# An antibody Fv against the helical face of a WXG100 protein

The surface this antibody covers is largely helical, with charged side chains and glutamines arranged around small glycine, serine and proline residues. It belongs to a WXG100 family type VII secretion target from Micrococcales, and the sequence may be just one domain of that protein.

Target sequence: MSQSYDRSTFYGIDTQATRDGATSMQGNADDLGSMVQDISSLLGEVLWIGPAAQRFKGEWDGSMRPQMQQAADSLQANAAEMRRRADAQDAASA

Starting Fv: VH: EVQLVESGAEVKKPGASVKVSCKASGYTFTNDHITWVRQAPGQGLEWMGWINPNSGSTNYAQRLQGRVTMTTDTSTSTAYMELRSLRSDDTAVYYCARGYVDISKPYGLYFDPWGQGTLVTVSS VL: DIQMTQSPSSLSASVGDRVTITCRASQSIDLYFNWYQQKPGKAPKLLISAATSLQSGVPSRFSGSGSGTDFTLTISSLQPDDFATYYCQQRFILPFTFGQGTKLEIK

Modelled complex:
């Protein structure tokens, strides 16, 4: 009895799995950015006034939205870095 | 008329702490954030952080994390900024400002009004 | 952190001149951008929010333009009251950051 494994599958899975992960991360970043835009647009369109509305819109635009946008930007940057590393690894293995 | 009135100037030695107060009037204190911005002599503006008086939630600039504490007393409509372990490069005018949201406009958050500023001088 | 770079750092101009001050963000900040004016010994005063929206009580000779990374403040006909330092600010992500300032001197 012998164990065997496919070395090309290992290489392909490593860099292809990295590229698939980067694509998924970029999609999640896009979805988060879209969510931020949708919420911001909705808050601008609805007739919601008064102290509770003032407090929530302030918290949204001053704290929550900037933090969510920072997270989306970080996901985009990480996805780009994952692709650069996969490219460098493929070049080194060629 | 919305006003923010800050406490008086302070002179401190390195290693001490300072606590600047900012009393708000003319609006419901818990409706809007209070932000703190400082300006070293002859220099530009540096955002220090802000506090939500309704929840007590804060966000501080990374440069100041660990040395700054922002608090409020809603019963007196007063915000406080405490800076610890003072250094000579902490010499600055310290401003508070209301983070106001104009709900009739997109992108409507801005700092208005500002307090008159509190000069803190750190010297040996 | 997002760097905000103003140009020029200082300038001198005559009454009646058209003055342009620019500000560049190190990444796109959409319209989460404000201009402030500060006169000596006084707190900053908001001039323009959302890159282009002139604040109530600000003279119409002030205007703002731009989006994304490149923003401009224009004073169409400079007046003696416009002697001040001008600061741009981004509020796209925390920490909110200011430009280094542009000092405007009137001859």
């Amino acid at each position: 009895m012998s164990q065997s494994y496919d070395r090309s599958t290992f290489y392909g899975i490593d860099t292809q799995a990295t590229r698939d992960g980067a694509t998924s991360m970029q999609g999640n970043a896009d979805d988060l950015g879209s969510m931020v835009q949708d919420i911001s647009s909705l808050l601008g369109e609805v007739l919601w006034i008064g102290p509770a509305a003032q407090r929530f819109k302030g918290e949204w635009d001053g704290s929550m939205r900037p933090q969510m946008q920072q997270a989306a930007d970080s996901l985009q940057a990480n996805a780009a870095e994952m692709r650069r590393r996969a490219d460098a690894q493929d070049a080194a293995s060629a | 008329e919305v006003q923010l009135v800050e406490s008086g100037a302070e002179v401190k030695k390195p290693g001490a702490s300072v606590k600047v107060s900012c009393k708000a009037s003319g609006y419901t204190f818990t409706n809007d954030h209070i932000t703190w911005v400082r300006q070293a002599p002859g220099q530009g503006l540096e955002w220090m952080g802000w506090i939500n008086p309704n929840s007590g939630s804060t966000n501080y600039a990374q440069r100041l994390q660990g040395r700054v504490t922002m608090t409020t007393d809603t019963s007196t409509s007063t915000a406080y900024m405490e800076l610890r372990s003072l250094r000579s490069d902490d010499t600055a005018v310290y401003y508070c400002a209301r983070g106001y949201v104009d709900i009739s406009k997109p992108y409507g958050l801005y700092f208005d009004p500002w307090g008159q500023g509190t000069l803190v001088t750190v010297s040996s | 952190d997002i760097q905000m770079t103003q140009s020029p750092s200082s300038l001198s101009a005559s009454v009646g001149d058209r003055v342009t001050i620019t500000c560049r963000a190190s990444q796109s900040i959409d319209l989460y951008f404000n201009w402030y004016q500060q006169k000596p010994g006084k707190a900053p005063k908001l001039l323009i929010s959302a890159a282009t929206s002139l604040q109530s009580g600000v003279p119409s000779r002030f205007s703002g333009s731009g989006s994304g990374t490149d923003f401009t403040l224009t004073i169409s006909s400079l007046q003696p009251d416009d002697f001040a330092t001008y600061y741009c600010q981004q509020r796209f992500i925390l920490p909110f950051t200011f430009g280094q300032g542009t000092k405007l001197e009137i001859k």

All structures and outcomes here are computational predictions, with no lab measurement behind them. Numbering runs sequentially along each chain, without an antibody numbering scheme. Binder residues are marked heavy or light, and each candidate is built on and compared with the baseline, the best design so far.

At the start, the heavy loops cover target Gln54 through Ser63 and reach Ile49, while the light loops lie along target Asp61 through Asp73.

## Light CDR3 and the heavy loops beside it

The predicted effect of heavy p.Asp32Phe with light p.Leu94Asp and p.Phe96Met is that binding gets weaker. In the baseline, heavy Asp32 hydrogen bonds to target Gln54, light Phe96 rests against target Pro66, and light Leu94 grazes that proline. Phenylalanine cannot make the side-chain hydrogen bond, and aspartate is a poor partner for a proline ring. Either could matter, but the candidate has no reliable pose to check.

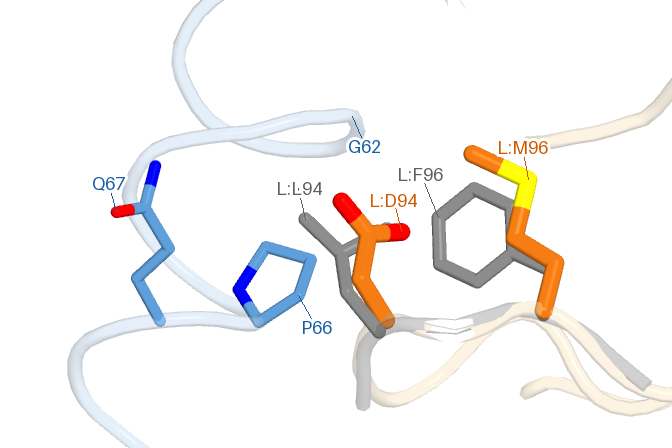
Light p.Leu94Asp and p.Phe96Met laid onto the earlier pose near target Gly62, Pro66 and Gln67, with old side chains gray, new ones orange and target residues blue. Dashes in these pictures mark polar contacts in a single prediction; some don't hold up in repeat predictions, and the text doesn't count them.

Heavy p.Asn31Ser with light p.Phe92Leu and p.Phe96Tyr: predicted binding is down against the baseline. Heavy Asn31 hydrogen bonds to target Arg55, which a shorter serine may not reach. Light Phe92 gives up the ring that lies on target Gln69, and light position 96 gains a hydroxyl beside target Pro66. The new contacts are uncertain, so the cause stays open.

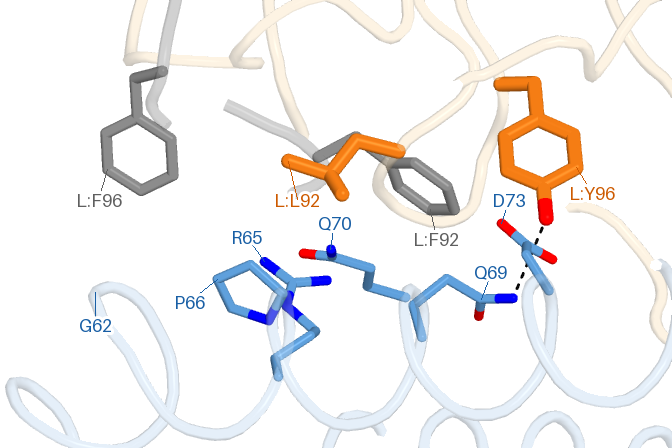
Light p.Phe92Leu and p.Phe96Tyr with target Arg65, Pro66 and Gln69.

When you put in heavy p.Tyr100Ser with light p.Leu94Phe and p.Phe96Pro, predicted affinity falls. Heavy Tyr100 only brushes target Gln54. Proline at light 96 removes the aromatic partner of target Pro66 and restricts the backbone, and a ring at light 94 may be no replacement. No dependable pose emerges to test that idea.

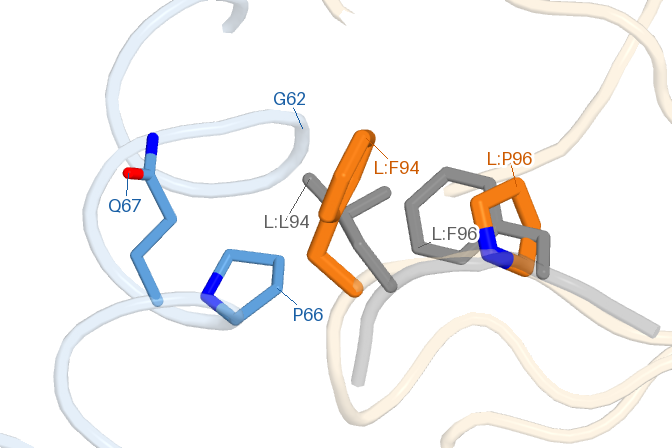
Light p.Leu94Phe and p.Phe96Pro laid onto the earlier pose near target Gly62, Pro66 and Gln67.

## The heavy chain around target Gln54 and Glu59

Incorporating heavy p.Trp50Asn, p.Asn52Lys and p.Asn54Gln is expected to reduce affinity. Heavy Trp50 covers target Gly62 and Ser63, heavy Asn52 hydrogen bonds to target Glu59, and heavy Asn54 leans on target Arg55. Small target residues leave room for a broad ring, so losing the tryptophan is a plausible cost, though the candidate cannot be placed with confidence.

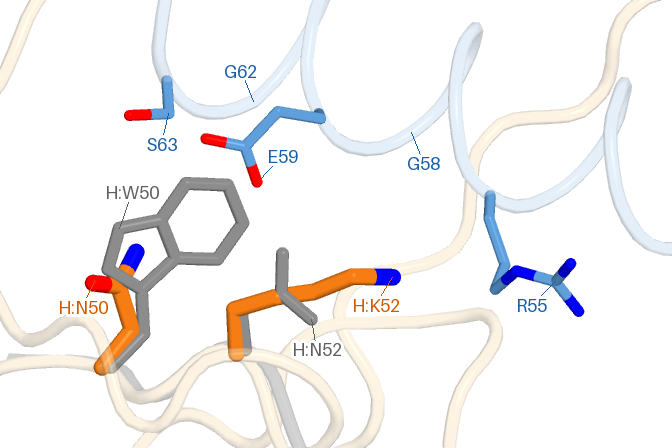
Heavy p.Trp50Asn and p.Asn52Lys laid onto the earlier pose near target Glu59, Gly62 and Ser63.

Relative to the baseline, heavy p.His33Asp with light p.Arg91Lys and p.Leu94Asp weakens the modelled interaction. Heavy His33 hydrogen bonds to target Glu59, so aspartate there could set acid against acid. Light Arg91 forms a salt bridge with target Asp61, and lysine keeps the charge with different geometry. Without a trustworthy pose, neither can be separated from the aspartate at light 94.

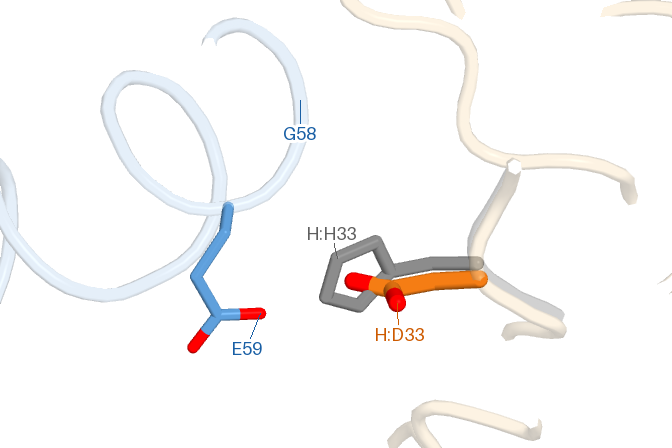
Heavy p.His33Asp laid onto the earlier pose near target Gly58 and Glu59.

Heavy p.Asp32Asn alone is predicted to give stronger binding, and this becomes the baseline. Both side chains hydrogen bond to target Gln54, so the contacts do not explain the gain. One possibility is that a neutral amide, which can both donate and accept hydrogen bonds, is less costly than a charge to tuck into the interface.

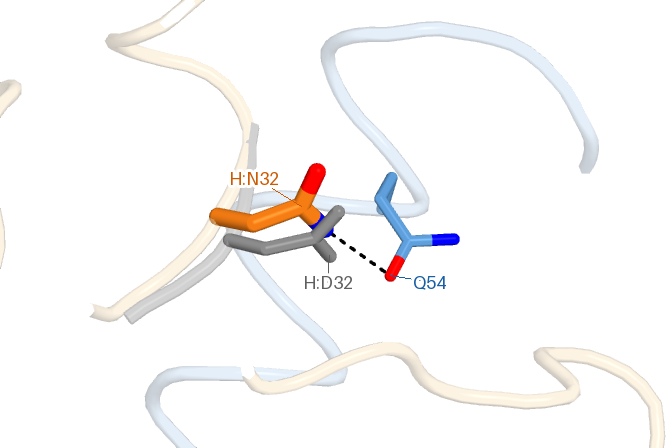
Heavy p.Asp32Asn with target Gln54.

## Heavy CDR3 and the surrounding loops

Heavy p.Tyr100His with light p.Arg91Ser and p.Phe92Leu: predicted binding is far down against the baseline. Light Arg91 and Phe92 both hydrogen bond to target Arg65 through their backbones. Their replacements could do that too, but lack the charge that pairs with target Asp61 and the ring that meets target Gln69. The pose is unresolved, and the heavy substitution may contribute.

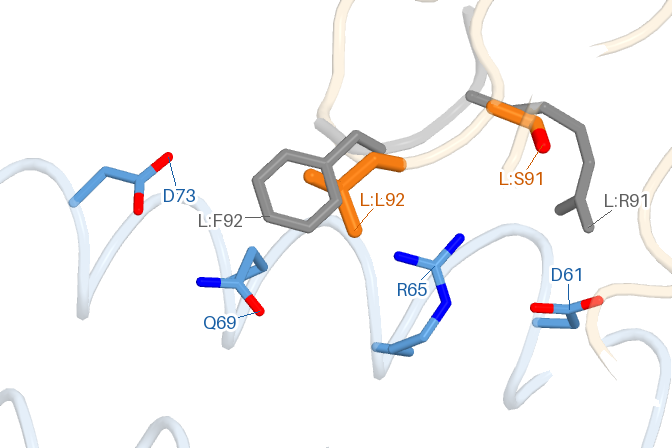
Light p.Arg91Ser and p.Phe92Leu laid onto the earlier pose near target Asp61, Arg65 and Gln69.

When you put in heavy p.Gly99Gln alone, predicted affinity falls. The glycine makes no consistent target contact, and the glutamine version yields no reliable pose. A side chain here may be hard to accommodate with this baseline's neighbours and binding angle.

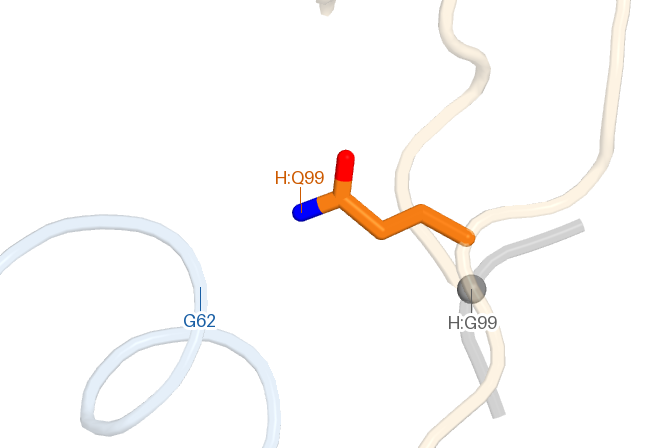
Heavy p.Gly99Gln with target Gly62.

Incorporating heavy p.Tyr100Arg is expected to reduce affinity sharply, and the pose becomes uncertain. The tyrosine's slight touch on target Gln54 hardly accounts for that. It may instead support the shape of heavy CDR3, which would also fit the losses in the candidates carrying serine or histidine there.

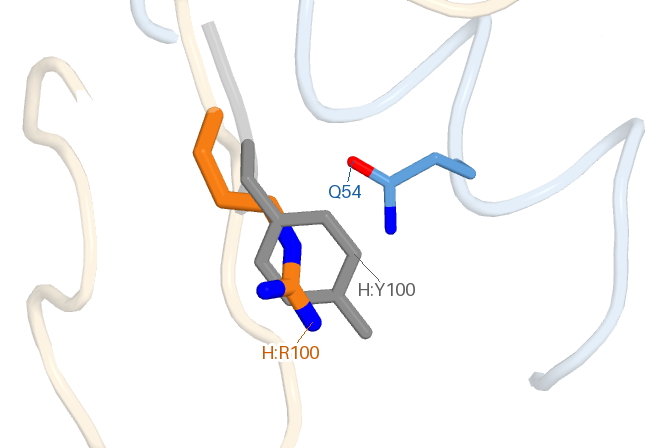
Heavy p.Tyr100Arg laid onto the earlier pose near target Gln54.

Relative to the baseline, heavy p.Asn32Glu and p.Asn59Phe with light p.Phe96Leu make the modelled interaction much weaker. Glutamate restores a charge, on a longer side chain, where heavy Asn32 bonds to target Gln54. Heavy Asn59, which skims target Gln67, turns bulky and nonpolar, and target Pro66 again loses its aromatic partner. No convincing pose shows which matters most.

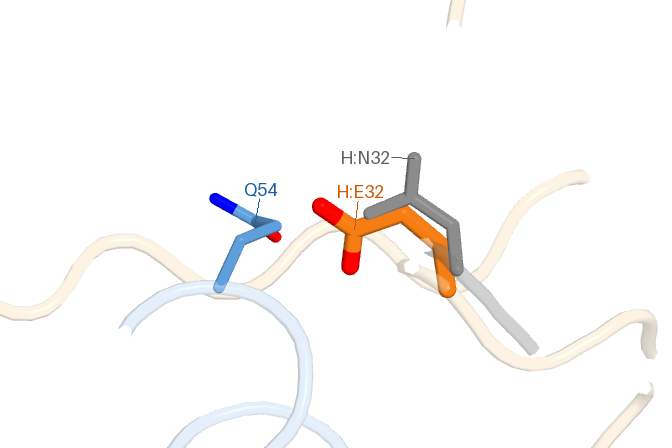
Heavy p.Asn32Glu laid onto the earlier pose near target Gln54.

The effect of heavy p.Asn52Lys with light p.Asp30Leu and p.Leu94Lys is that predicted binding gets much weaker. Heavy Asn52 bonds to target Glu59, while light Asp30 is marginal, near target Gln37. In this baseline, light Leu94 sits against target Pro66 and makes a backbone hydrogen bond to target Gln70. Lysine may suit that nonpolar contact poorly, but the new arrangement is unknown.

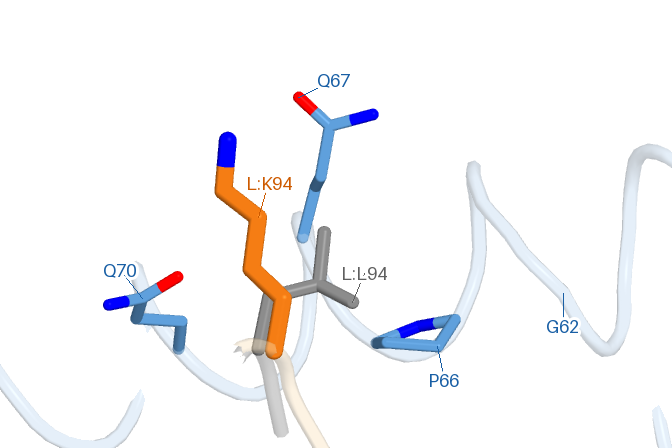
Light p.Leu94Lys laid onto the earlier pose near target Pro66, Gln67 and Gln70.

## The stretch from target Gly62 to Asp73

Heavy p.Ile103Val with light p.Arg91His and p.Ile93Ser: predicted binding is up, and all three carry forward. Light Ile93 simply lay against target Gln69 and Gln70. Serine keeps the Gln69 contact and hydrogen bonds to target Asp73 and the Gln70 backbone, a sensible match for a polar patch. Light His91 retains the backbone bond to target Arg65, dropping both the Asp61 salt bridge and the close approach of like charges with Arg65. Heavy Val103 stays on target Lys57 but leaves Ile49.

The binder also shifts. Heavy Asn31, Asn32 and His33 lose their hydrogen bonds to target Arg55, Gln54 and Glu59, respectively. Heavy His33 now meets target Ser63, heavy Trp50 reaches target Gln67, and heavy Leu109 covers target Gly62. With so much moving, no single substitution earns the credit.

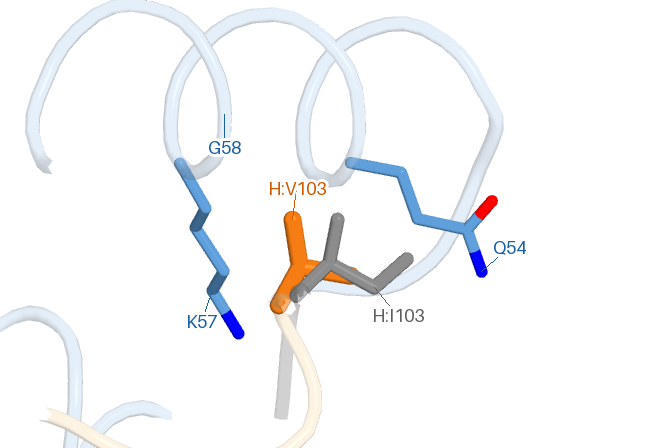
Heavy p.Ile103Val near target Gln54, Lys57 and Gly58, with the old binder laid onto the new pose.

When you put in heavy p.His33Asn and p.Gly99Gln with light p.Asp30Ser, predicted affinity rises, giving a new baseline. Heavy Asn33 hydrogen bonds to target Ser63, where histidine only packed. Heavy Gln99 bonds to the backbone of target Gly62, and the unchanged heavy Asn59 gains a bond to target Gln67. Light position 30 has no stable contact before or after.

The same glutamine was unfavourable alone on an earlier baseline. The shifted pose or the smaller neighbour at heavy 33 may now make room for it, although its own contribution is not isolated.

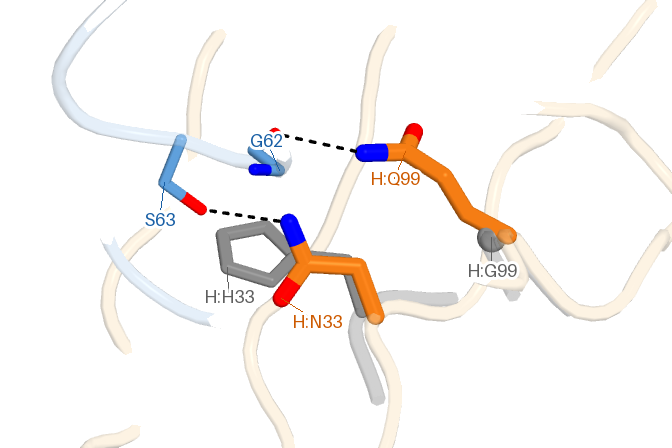
Heavy p.His33Asn and p.Gly99Gln with target Gly62 and Ser63.

Incorporating light p.His91Phe is expected to leave affinity about the same, so histidine stays. Both residues bond to target Arg65 through the backbone, which suggests that the polar atoms of the histidine ring add little.

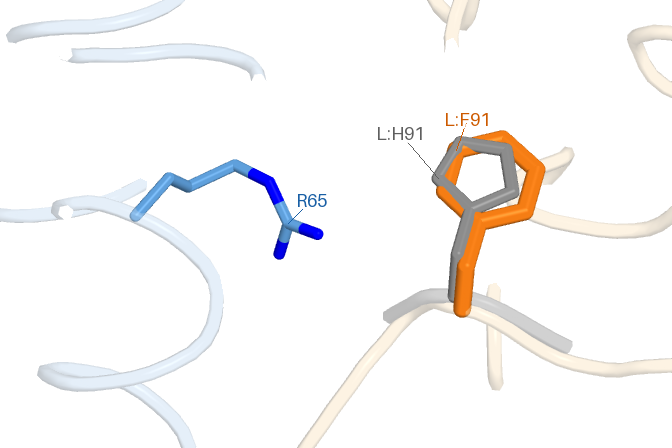
Light p.His91Phe with target Arg65.

Relative to the baseline, heavy p.Val101His with light p.Gln27His and p.Ser93Thr makes the modelled interaction much weaker. Light Thr93 keeps serine's contacts, and light His27 loses a faint touch on target Asp73. Heavy His101 packs against target Gly58 and bonds to its backbone, where valine made only glancing contact. However, the bond from heavy Asn33 to target Ser63 disappears. The larger histidine may disturb that region, but this is not tested separately.

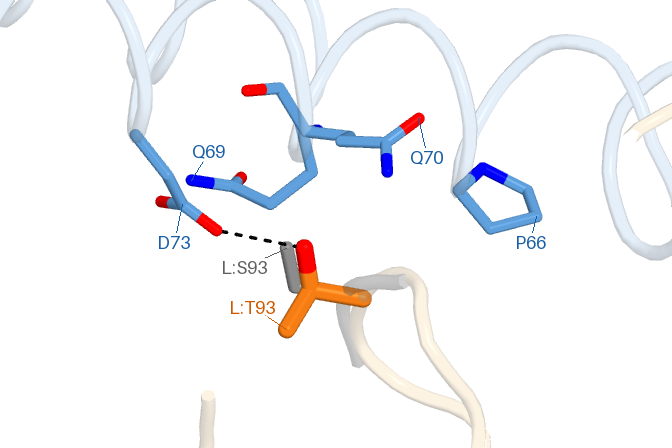
Light p.Ser93Thr with target Gln69, Gln70 and Asp73.

Heavy p.Leu109Ile with light p.Tyr32His and p.Phe92Tyr is predicted to give weaker binding. Light His32 and Tyr92 keep their predecessors' contacts and add hydrogen bonds to target Arg65 and Gln69, respectively. Light Leu94 also gains a backbone bond with target Pro66, while heavy Ile109 rests on target Asp61 instead of Gly62. The contacts do not clearly explain the loss, though exposed hydrogen bonds often gain little because water competes for them.

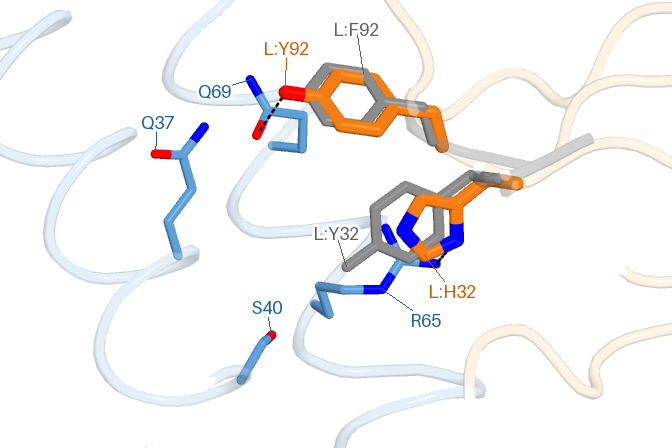
Light p.Tyr32His and p.Phe92Tyr with target Arg65 and Gln69.

## The whole interface

The best design carries heavy p.Asp32Asn, p.His33Asn, p.Gly99Gln and p.Ile103Val with light p.Asp30Ser, p.Arg91His and p.Ile93Ser. It is predicted to bind far better than the start, with moderate confidence in the interface.

Final Fv: VH: EVQLVESGAEVKKPGASVKVSCKASGYTFTNNNITWVRQAPGQGLEWMGWINPNSGSTNYAQRLQGRVTMTTDTSTSTAYMELRSLRSDDTAVYYCARQYVDVSKPYGLYFDPWGQGTLVTVSS VL: DIQMTQSPSSLSASVGDRVTITCRASQSISLYFNWYQQKPGKAPKLLISAATSLQSGVPSRFSGSGSGTDFTLTISSLQPDDFATYYCQQHFSLPFTFGQGTKLEIK

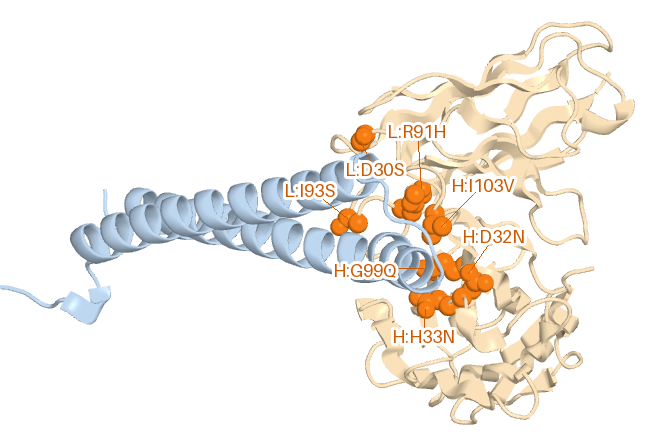
The final complex, with the target pale blue, the binder pale orange and side chains that differ from the start as orange spheres.

The predictions favor nonpolar cover over the middle of this face: heavy Trp50 with light Leu94 and Phe96 around target Pro66, and heavy Leu109 on target Gly62. Light Tyr32 and Phe92 lay rings against target Arg65 and Gln69, and heavy Val103 meets target Gln54 and Lys57.

Around that cover, they favor neutral polar side chains. Heavy Asn33, Asn52, Asn59 and Gln99 bond to target Ser63, Glu59, Gln67 and the Gly62 backbone, respectively, and light Ser93 offers a small hydroxyl to target Asp73. Light positions 91 and 92 hold target Arg65 through their backbones, with either histidine or phenylalanine tolerated at 91.

They disfavor arginine in place of heavy Tyr100 and prefer asparagine to aspartate at heavy 32. Replacing light Leu94 or Phe96, or putting lysine at heavy 52, also looks risky, though those substitutions appear only in combinations. Extra hydrogen bonds alone do not ensure better predicted binding, so judge each substitution by how it fits the whole pose.